# Designing a minibinder against PncC

The target is nicotinamide-nucleotide amidohydrolase PncC from Rhodobacterales.

Target sequence: MTALLAPRILERAKAQGKTVTCAESCTGGMVAAALTDIAGSSAIFERGFVTYSNTAKQDMLGVLPDTLQTFGAVSEEVAREMANGARQAAKSDIAVAISGIAGPGGSEHKPEGRVCFALATAQGTHTETIEFGALGRAQVRNKAKDHALSLILSAL

Starting binder: MEILVFFKDKIAILTFDNPDEFKKKDGKYMIRYKGKTYFLDGEAEAEEEEDDYIIFLDIKDLEVVN

Computed backbone of the complex, before any changes:
């Protein structure tokens, strides 16, 4: 799936004069790697953010301490603030945020394989939660990467 | 096989993970998935890599039948 999504993102973003960024937690930079793997990606992707801790989410992206305390890191509310913060910090047209539980096991009383996403554009910010299930850490991270790429493409 | 359908006029994605049936003819597609039949009857723009597909469609050209 990545081999279809990433080249099309580059083609469409470049044709529209749009730029893209990402705010990654559980995917650990895999979205940025998928985008930059495509030759010429610097035309549409200048920077991404890997916020693997709550402190990093706050410091790099301006995620509010109260949001983290109230909803936890794996929430649509935190993903929304990550996407908005990334879009503002990168001065990009489109930002995707990923915050989830790759496993093994659950976290914050939430199940393994729950991943929250946000997509920020000039039109607003949309969020969703996907329950990938207990597929194992590598598969959850890979599916979250491809879903994040699909969200970017859906905005182009 | 994974099939993603994107819509030209809204931010939405349909995901078909190992559908029961996938048929393409003259740029039109039929997908059977979890007891439903999806017809993509417009001028769909599609790309394939191995067994994976991405398809761009106007939402008006999507028909879902139980």
């Amino acid at each position: 799936m990545t081999a279809l999504l990433a080249p099309r993102i580059l083609e469409r973003a470049k044709a529209q004069g749009k730029t893209v960024t990402c705010a990654e937690s559980c995917t650990g930079g895999m979205v940025a790697a998928a985008l930059t793997d495509i030759a010429g990606s610097s035309a549409i992707f200048e920077r991404g953010f890997v916020t693997y801790s709550n402190t990093a989410k706050q410091d790099m992206l301006g995620v509010l301490p109260d949001t983290l305390q109230t909803f936890g890191a794996v929430s649509e509310e935190v993903a929304r603030e990550m996407a908005n913060g990334a879009r503002q910090a990168a001065k990009s047209d489109i930002a995707v945020a990923i915050s989830g539980i790759a496993g093994p096991g659950g976290s914050e009383h939430k199940p393994e394989g729950r991943v929250c996403f946000a997509l920020a554009t000039a039109q607003g910010t949309h969020t969703e939660t996907i329950e990938f299930g207990a597929l194992g850490r590598a598969q959850v991270r890979n599916k979250a990467k491809d879903h994040a790429l699909s969200l970017i493409l859906s905005a182009l | 096989m994974e099939i993603l359908v994107f819509f030209k006029d809204k931010i939405a994605i349909l995901t078909f993970d190992n559908p029961d049936e996938f048929k393409k003819k003259d740029g039109k597609y039929m997908i059977r998935y979890k007891g439903k039949t999806y017809f993509l009857d417009g001028e769909a723009e599609a790309e394939e890599e191995e067994d994976d597909y991405i398809i761009f469609l106007d939402i008006k050209d999507l028909e879902v039948v139980n």

Every structure and outcome here is a computer prediction, not a laboratory measurement.

## 1. Positions 13 and 47

What happens on mutating the binder's isoleucine 13 to tyrosine and glutamate 47 to aspartate? Ile13 rests against the target's Ser150, Leu151 and Ser154, while Glu47 forms a salt bridge with target Arg8.

The predicted effect is negative. Tyr13 hydrogen-bonds to target His147 but leaves Leu151, and Asp47 trades Arg8 for target Leu4. The new bond may not repay these losses.

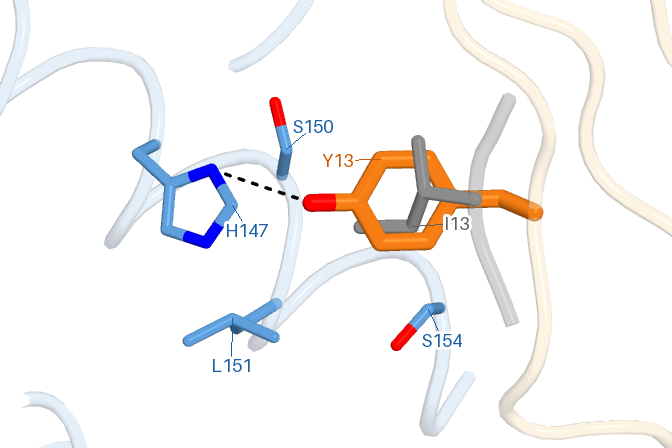
Isoleucine 13 (gray) to tyrosine (orange), with target His147, Ser150, Leu151 and Ser154 in blue. Only one of the repeated predictions is pictured each time, with dashes for its possible hydrogen bonds; some don't hold up in repeat predictions, and the text doesn't count them.

## 2. Positions 6, 48, 49 and 53

What about phenylalanine 6 to isoleucine, glutamate 48 to tryptophan, glutamate 49 to isoleucine and tyrosine 53 to leucine? Phe6 nestles among target Leu5, Ser150, Leu153 and Ser154. Glu49 touches target Leu4, which the other two only graze.

This mutant is expected to be a far weaker binder than the start, and cannot be placed reliably on the target. Losing the well-surrounded ring is a plausible cause.

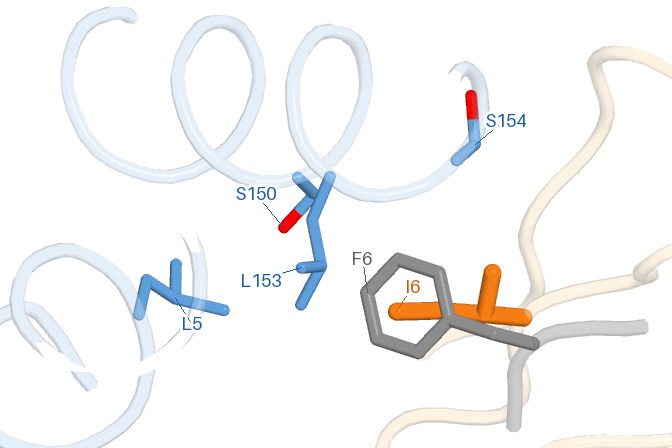
Phenylalanine 6 to isoleucine, beside target Leu5, Ser150, Leu153 and Ser154.

## 3. Positions 11, 13, 45 and 47

How does the binder respond to isoleucine 11 to glycine, isoleucine 13 to tyrosine, and glutamates 45 and 47 to aspartate? Ile11 touches target Ala155, Ile13 lies along the same helix, and both glutamates pair with target Arg8, Glu45 also with Arg12.

Weaker binding is predicted. Gly11 makes a backbone hydrogen bond with target Ser154, but Tyr13 lacks the Leu151 contact and only Asp45 keeps an Arg8 bridge. Reduced nonpolar packing may be responsible.

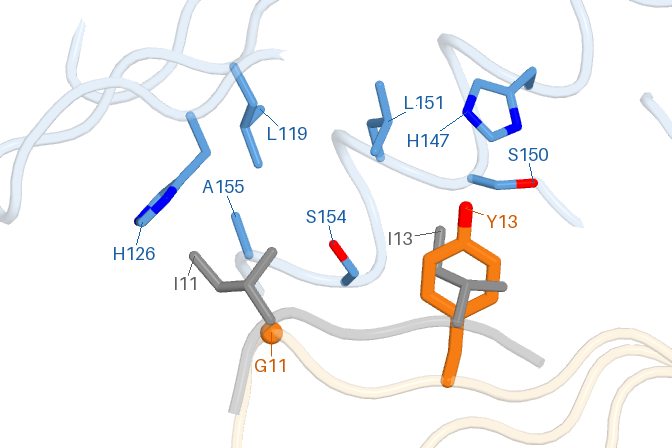
Isoleucine 13 to tyrosine and isoleucine 11 to glycine, near target Leu151, Ser154 and Ala155.

## 4. Positions 49 and 56

What follows from glutamate 49 to tryptophan and phenylalanine 56 to tyrosine? Glu49, in a loop, meets target Leu4, and Phe56 lies against target Arg8, Arg12 and Leu153.

The mutant is expected to be a weaker binder. Trp49 adds target Ala3, but Tyr56 loses Leu153, suggesting that a hydroxyl may unsettle the ring's fit.

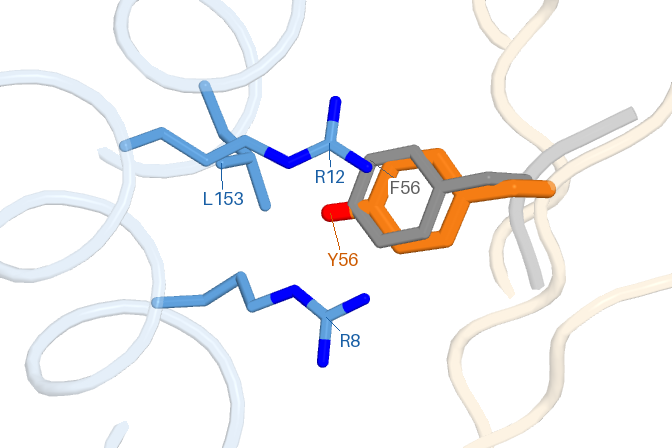
Phenylalanine 56 to tyrosine, with target Arg8, Arg12 and Leu153.

## 5. Positions 13 and 41

How does isoleucine 13 to tyrosine fare alongside aspartate 41 to arginine? Ile13 contacts target Ser150, Leu151 and Ser154, whereas Asp41 has no consistent target partner.

The predicted effect is again negative. Tyr13 hydrogen-bonds to target His147 but gives up Leu151 and Ser154. All three Tyr13 mutants lose Leu151, hinting that this hydrophobic contact matters.

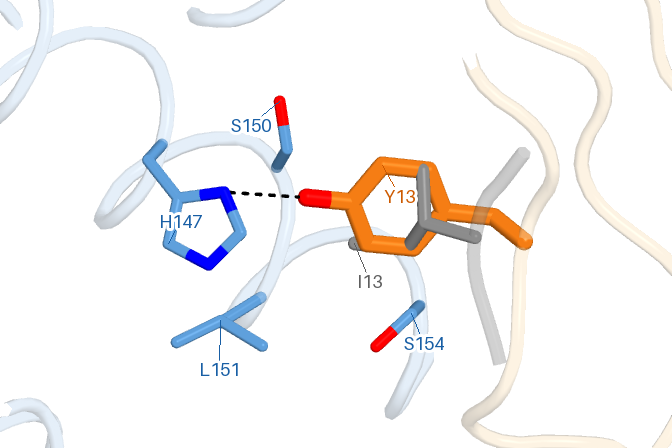
Isoleucine 13 to tyrosine, facing target His147, Ser150, Leu151 and Ser154.

## 6. Positions 4, 13, 47 and 54

What if the binder takes leucine 4 to tryptophan, isoleucine 13 to serine, glutamate 47 to isoleucine and isoleucine 54 to leucine? Binder Leu4 touches target Met1 and Leu5, Ile13 covers target Leu151, and Glu47 and Ile54 meet target Arg8.

The predicted effect is strongly negative, and no dependable complex emerges. Tryptophan may crowd its site while serine leaves a gap, though the four mutations cannot be separated.

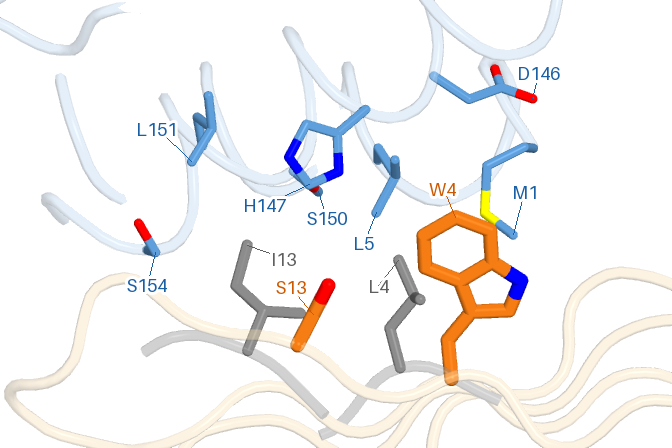
Leucine 4 to tryptophan and isoleucine 13 to serine, near target Met1, Leu5 and Leu151.

## 7. Positions 13 and 52

What comes of isoleucine 13 to glutamine with aspartate 52 to valine? Ile13 sits against target Leu151 and its neighboring serines, and Asp52 hydrogen-bonds to the backbone of target Met1.

A much weaker binder is expected, with its placement uncertain. Glutamine makes a nonpolar contact polar, and valine's side chain cannot hydrogen-bond, so either could contribute.

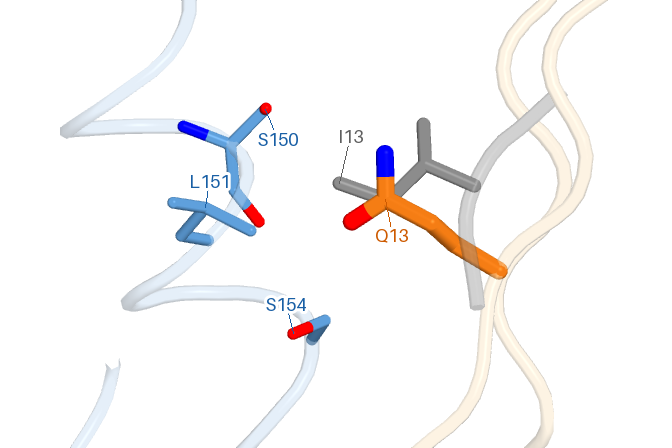
Isoleucine 13 to glutamine, beside target Ser150, Leu151 and Ser154.

## 8. Positions 47 and 48

Does glutamate 47 to leucine with glutamate 48 to aspartate help or hurt? Glu47 pairs with target Arg8 but lies near the like-charged target Glu11, while Glu48 skims target Leu4.

The predicted effect is negative. Both new residues merely brush that leucine, so the cost may come from losing a salt bridge without a replacement.

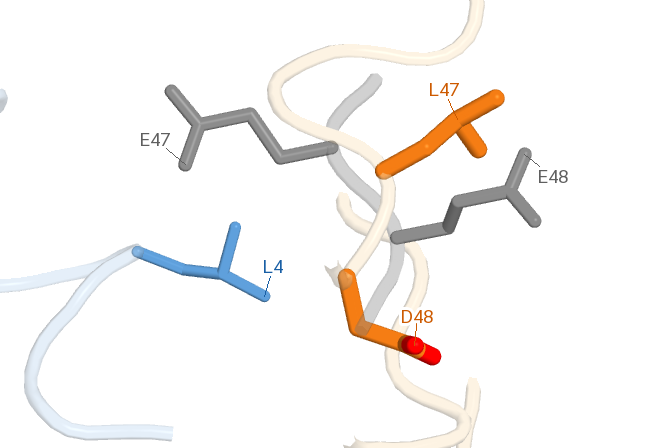
Glutamate 47 to leucine and glutamate 48 to aspartate near target Leu4, with the old binder overlaid on the new pose.

## 9. Positions 6 and 17

What do phenylalanine 6 to serine and aspartate 17 to alanine do? Phe6 spans two target helices, touching Leu5 and Leu153 among others, while Asp17 hardly reaches target Lys143.

Predicted binding is far weaker, and no convincing arrangement appears. Small, polar serine probably cannot replace the ring, although the alanine may share the blame.

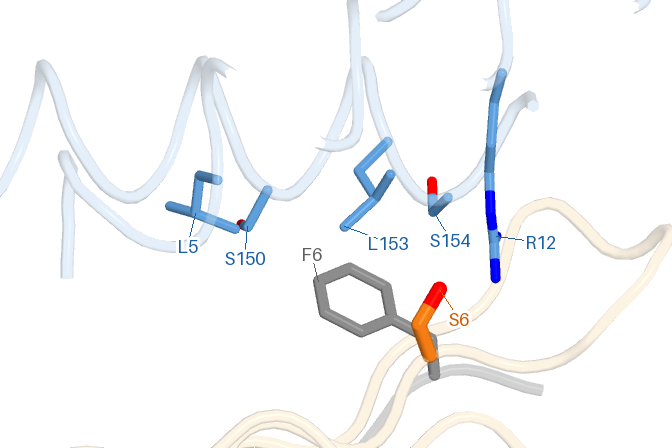
Phenylalanine 6 to serine, among target Leu5, Ser150, Leu153 and Ser154.

## 10. Positions 45 and 47

What if glutamate 45 to aspartate and glutamate 47 to aspartate are the only mutations? Both glutamates bridge to target Arg8, and Glu45 also to Arg12.

This mutant is expected to be a stronger binder and replaces the start as the running best. Asp45 keeps Arg8, Asp47 settles against target Leu4, and binder Glu43 gains a bridge to Arg8. The shorter acids may arrange charge better around that arginine. Mutant 3 shares this pair, so its setback points to Gly11, Tyr13 or both.

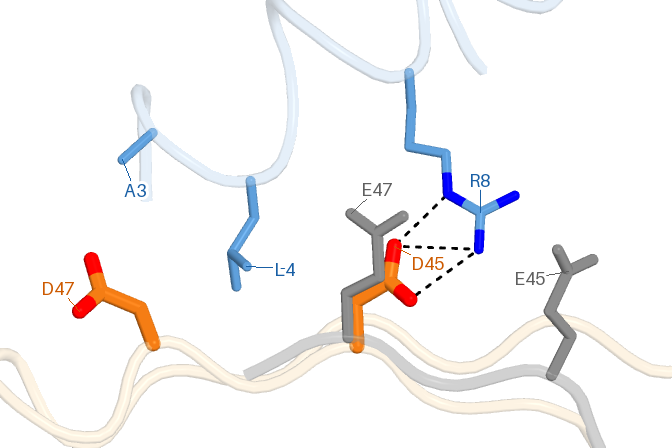
Glutamates 45 and 47 to aspartate near target Ala3, Leu4 and Arg8, with the old binder overlaid on the new pose.

## 11. Positions 2 and 11

With both aspartates carried forward, how do glutamate 2 to phenylalanine and isoleucine 11 to glutamine fare? Glu2 touches target Met1, and Ile11 now meets target Ser154 and Ala155.

The predicted effect is negative. Both positions keep their partners, so their own contacts do not explain it, though binder Glu43 loses its bridge to target Arg8.

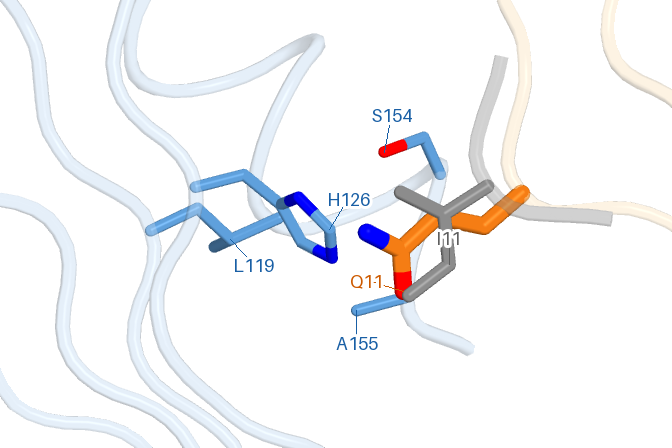
Isoleucine 11 to glutamine, with target Leu119, His126, Ser154 and Ala155.

## 12. Positions 6 and 45

What about phenylalanine 6 to leucine with aspartate 45 to glutamine? Phe6 contacts target Leu5, Ser150, Leu153 and Ser154, and Asp45 pairs with target Arg8.

The mutant is expected to be a far weaker binder than the running best. Leu6 retains only Leu153, and neutral Gln45 exchanges the salt bridge for contact with target Leu4. Both lost packing and lost charge probably matter.

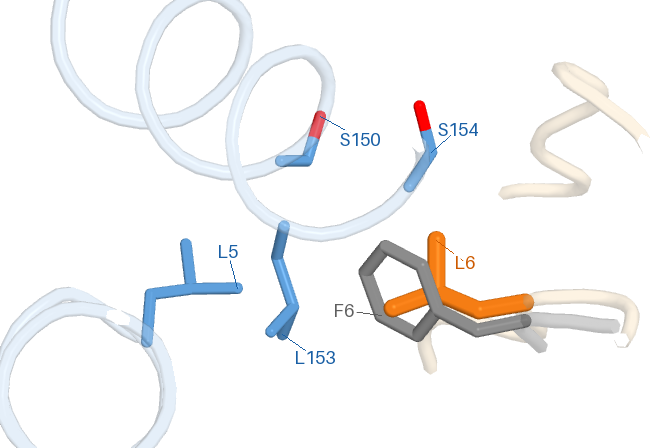
Phenylalanine 6 to leucine, beside target Leu5, Ser150, Leu153 and Ser154.

## 13. Positions 4, 53, 54 and 56

What results from leucine 4 to phenylalanine, tyrosine 53 to phenylalanine, isoleucine 54 to valine and phenylalanine 56 to methionine? Binder Leu4 touches target Met1, which Tyr53 grazes. Ile54 and Phe56 together cover target Leu4, Arg8, Arg12 and Leu153.

The predicted effect is sharply negative, leaving no trustworthy contacts to inspect. Since the replacements are all hydrophobic, shape seems to matter as well as greasiness.

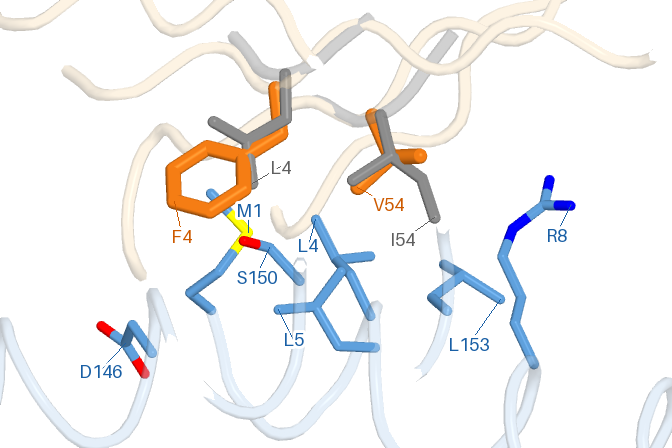
Leucine 4 to phenylalanine and isoleucine 54 to valine, near target Met1, Leu4, Leu5 and Arg8.

## 14. Positions 11 and 46

How do isoleucine 11 to proline and alanine 46 to serine compare with the running best? Ile11 leans on target Ser154 and Ala155, and Ala46 scarcely meets target Leu4.

A weaker binder is expected. Pro11 loses Ala155, while binder Glu43 and Asp47 part from target Arg8 and Leu4, respectively. Proline's rigid ring may fit the helix end less well than isoleucine.

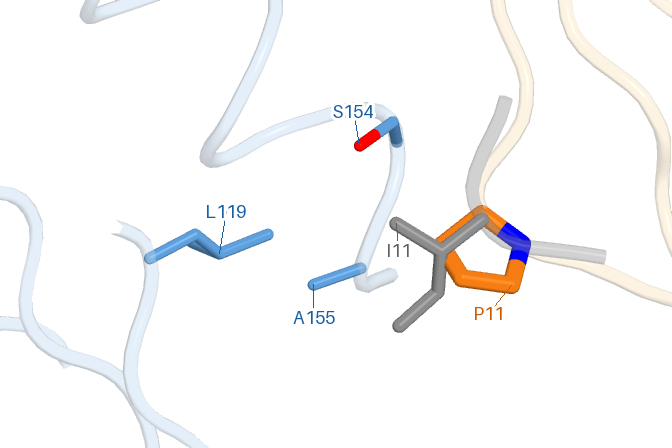
Isoleucine 11 to proline, with target Leu119, Ser154 and Ala155.

## 15. Positions 10 and 13

What happens with lysine 10 to isoleucine and isoleucine 13 to phenylalanine? Lys10 only brushes target Ser154, while Ile13 contacts it along with Ser150 and Leu151.

The predicted effect is positive, and both mutations join the running best. Ile10 stays peripheral, while Phe13 swaps Ser154 for target His147 and keeps Leu151. A ring without tyrosine's hydroxyl may suit this patch, though Ile10 could also contribute.

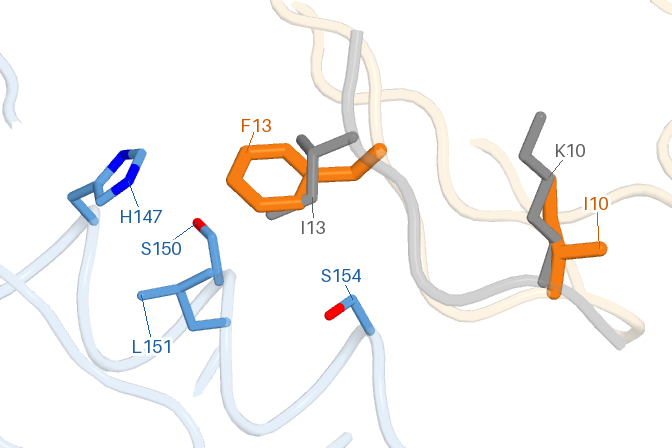
Isoleucine 13 to phenylalanine and lysine 10 to isoleucine, near target His147, Ser150, Leu151 and Ser154.

## 16. Positions 3 and 4

What follows from isoleucine 3 to arginine and leucine 4 to aspartate? Ile3 has only glancing contact with target Met1, whereas binder Leu4 rests on target Met1 and Leu5.

This mutant is expected to be a much weaker binder, with no reliable docking. Burying an acid against hydrophobic residues is probably costly, and arginine may disturb the binder's first strand.

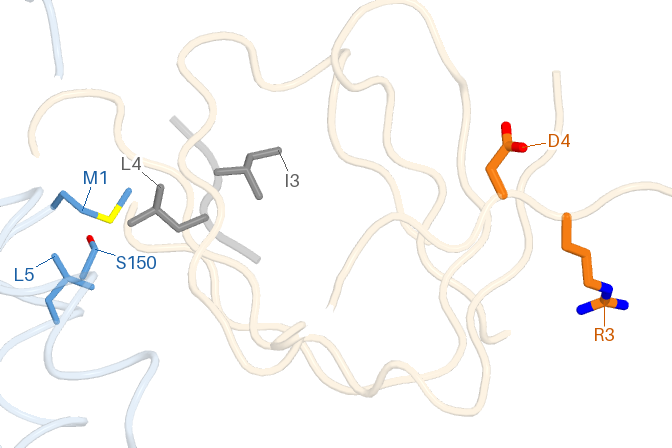
Leucine 4 to aspartate and isoleucine 3 to arginine, overlaid on the earlier pose near target Met1, Leu5 and Ser150.

## 17. Positions 4, 15, 57 and 63

What about leucine 4 to valine, threonine 15 to serine, leucine 57 to valine and glutamate 63 to arginine? Of these binder residues, only Leu4 steadily touches the target, at Met1 and Leu5.

A stronger binder is expected, and all four mutations are kept. Val4 retains only Met1, and the other three still make no lasting contact. Binder Asp17 gains a salt bridge to target Lys143, perhaps because smaller side chains let the sheet settle differently, but no single mutation can be credited.

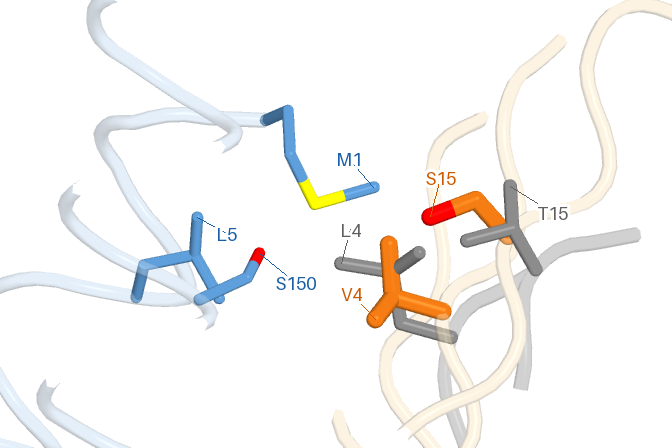
Leucine 4 to valine and threonine 15 to serine, near target Met1, Leu5 and Ser150.

## What the target wants

The overall best design combines mutants 10, 15 and 17. It has a confidently modelled interface and is expected to be a far stronger binder than the start.

Final binder: MEIVVFFKDIIAFLSFDNPDEFKKKDGKYMIRYKGKTYFLDGEADADEEEDDYIIFVDIKDLRVVN

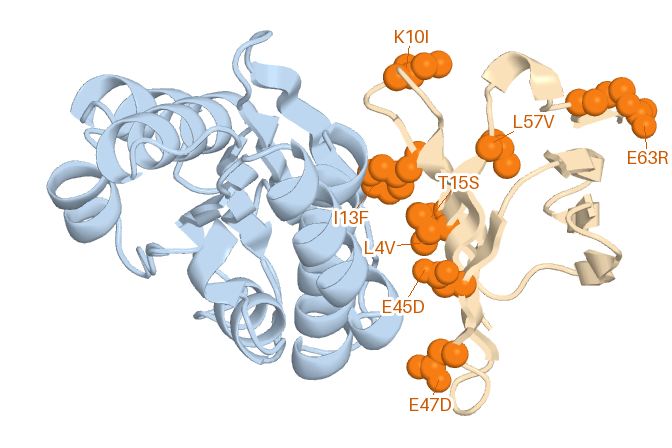
The final complex, with the target pale blue, the binder pale orange and mutated side chains as orange spheres.

Because mutations always come in groups, these preferences are inferences. The predictions favor phenylalanines at binder positions 6, 13 and 56, covering the target's helices around Leu5, Leu151 and Leu153. They favor modest aliphatic side chains alongside, as in binder Val4, Ile11 and Ile54. Binder acids complete the interface: Glu43 and Asp45 at target Arg8, Asp17 at Lys143, Asp47 against Leu4 and Asp52 at the Met1 backbone.

The predictions disfavor binders with a smaller residue at position 6, a polar group at 13, a ring or acid at 4, or glycine, proline or glutamine at 11, and those that surrender a salt bridge to target Arg8 without replacing it.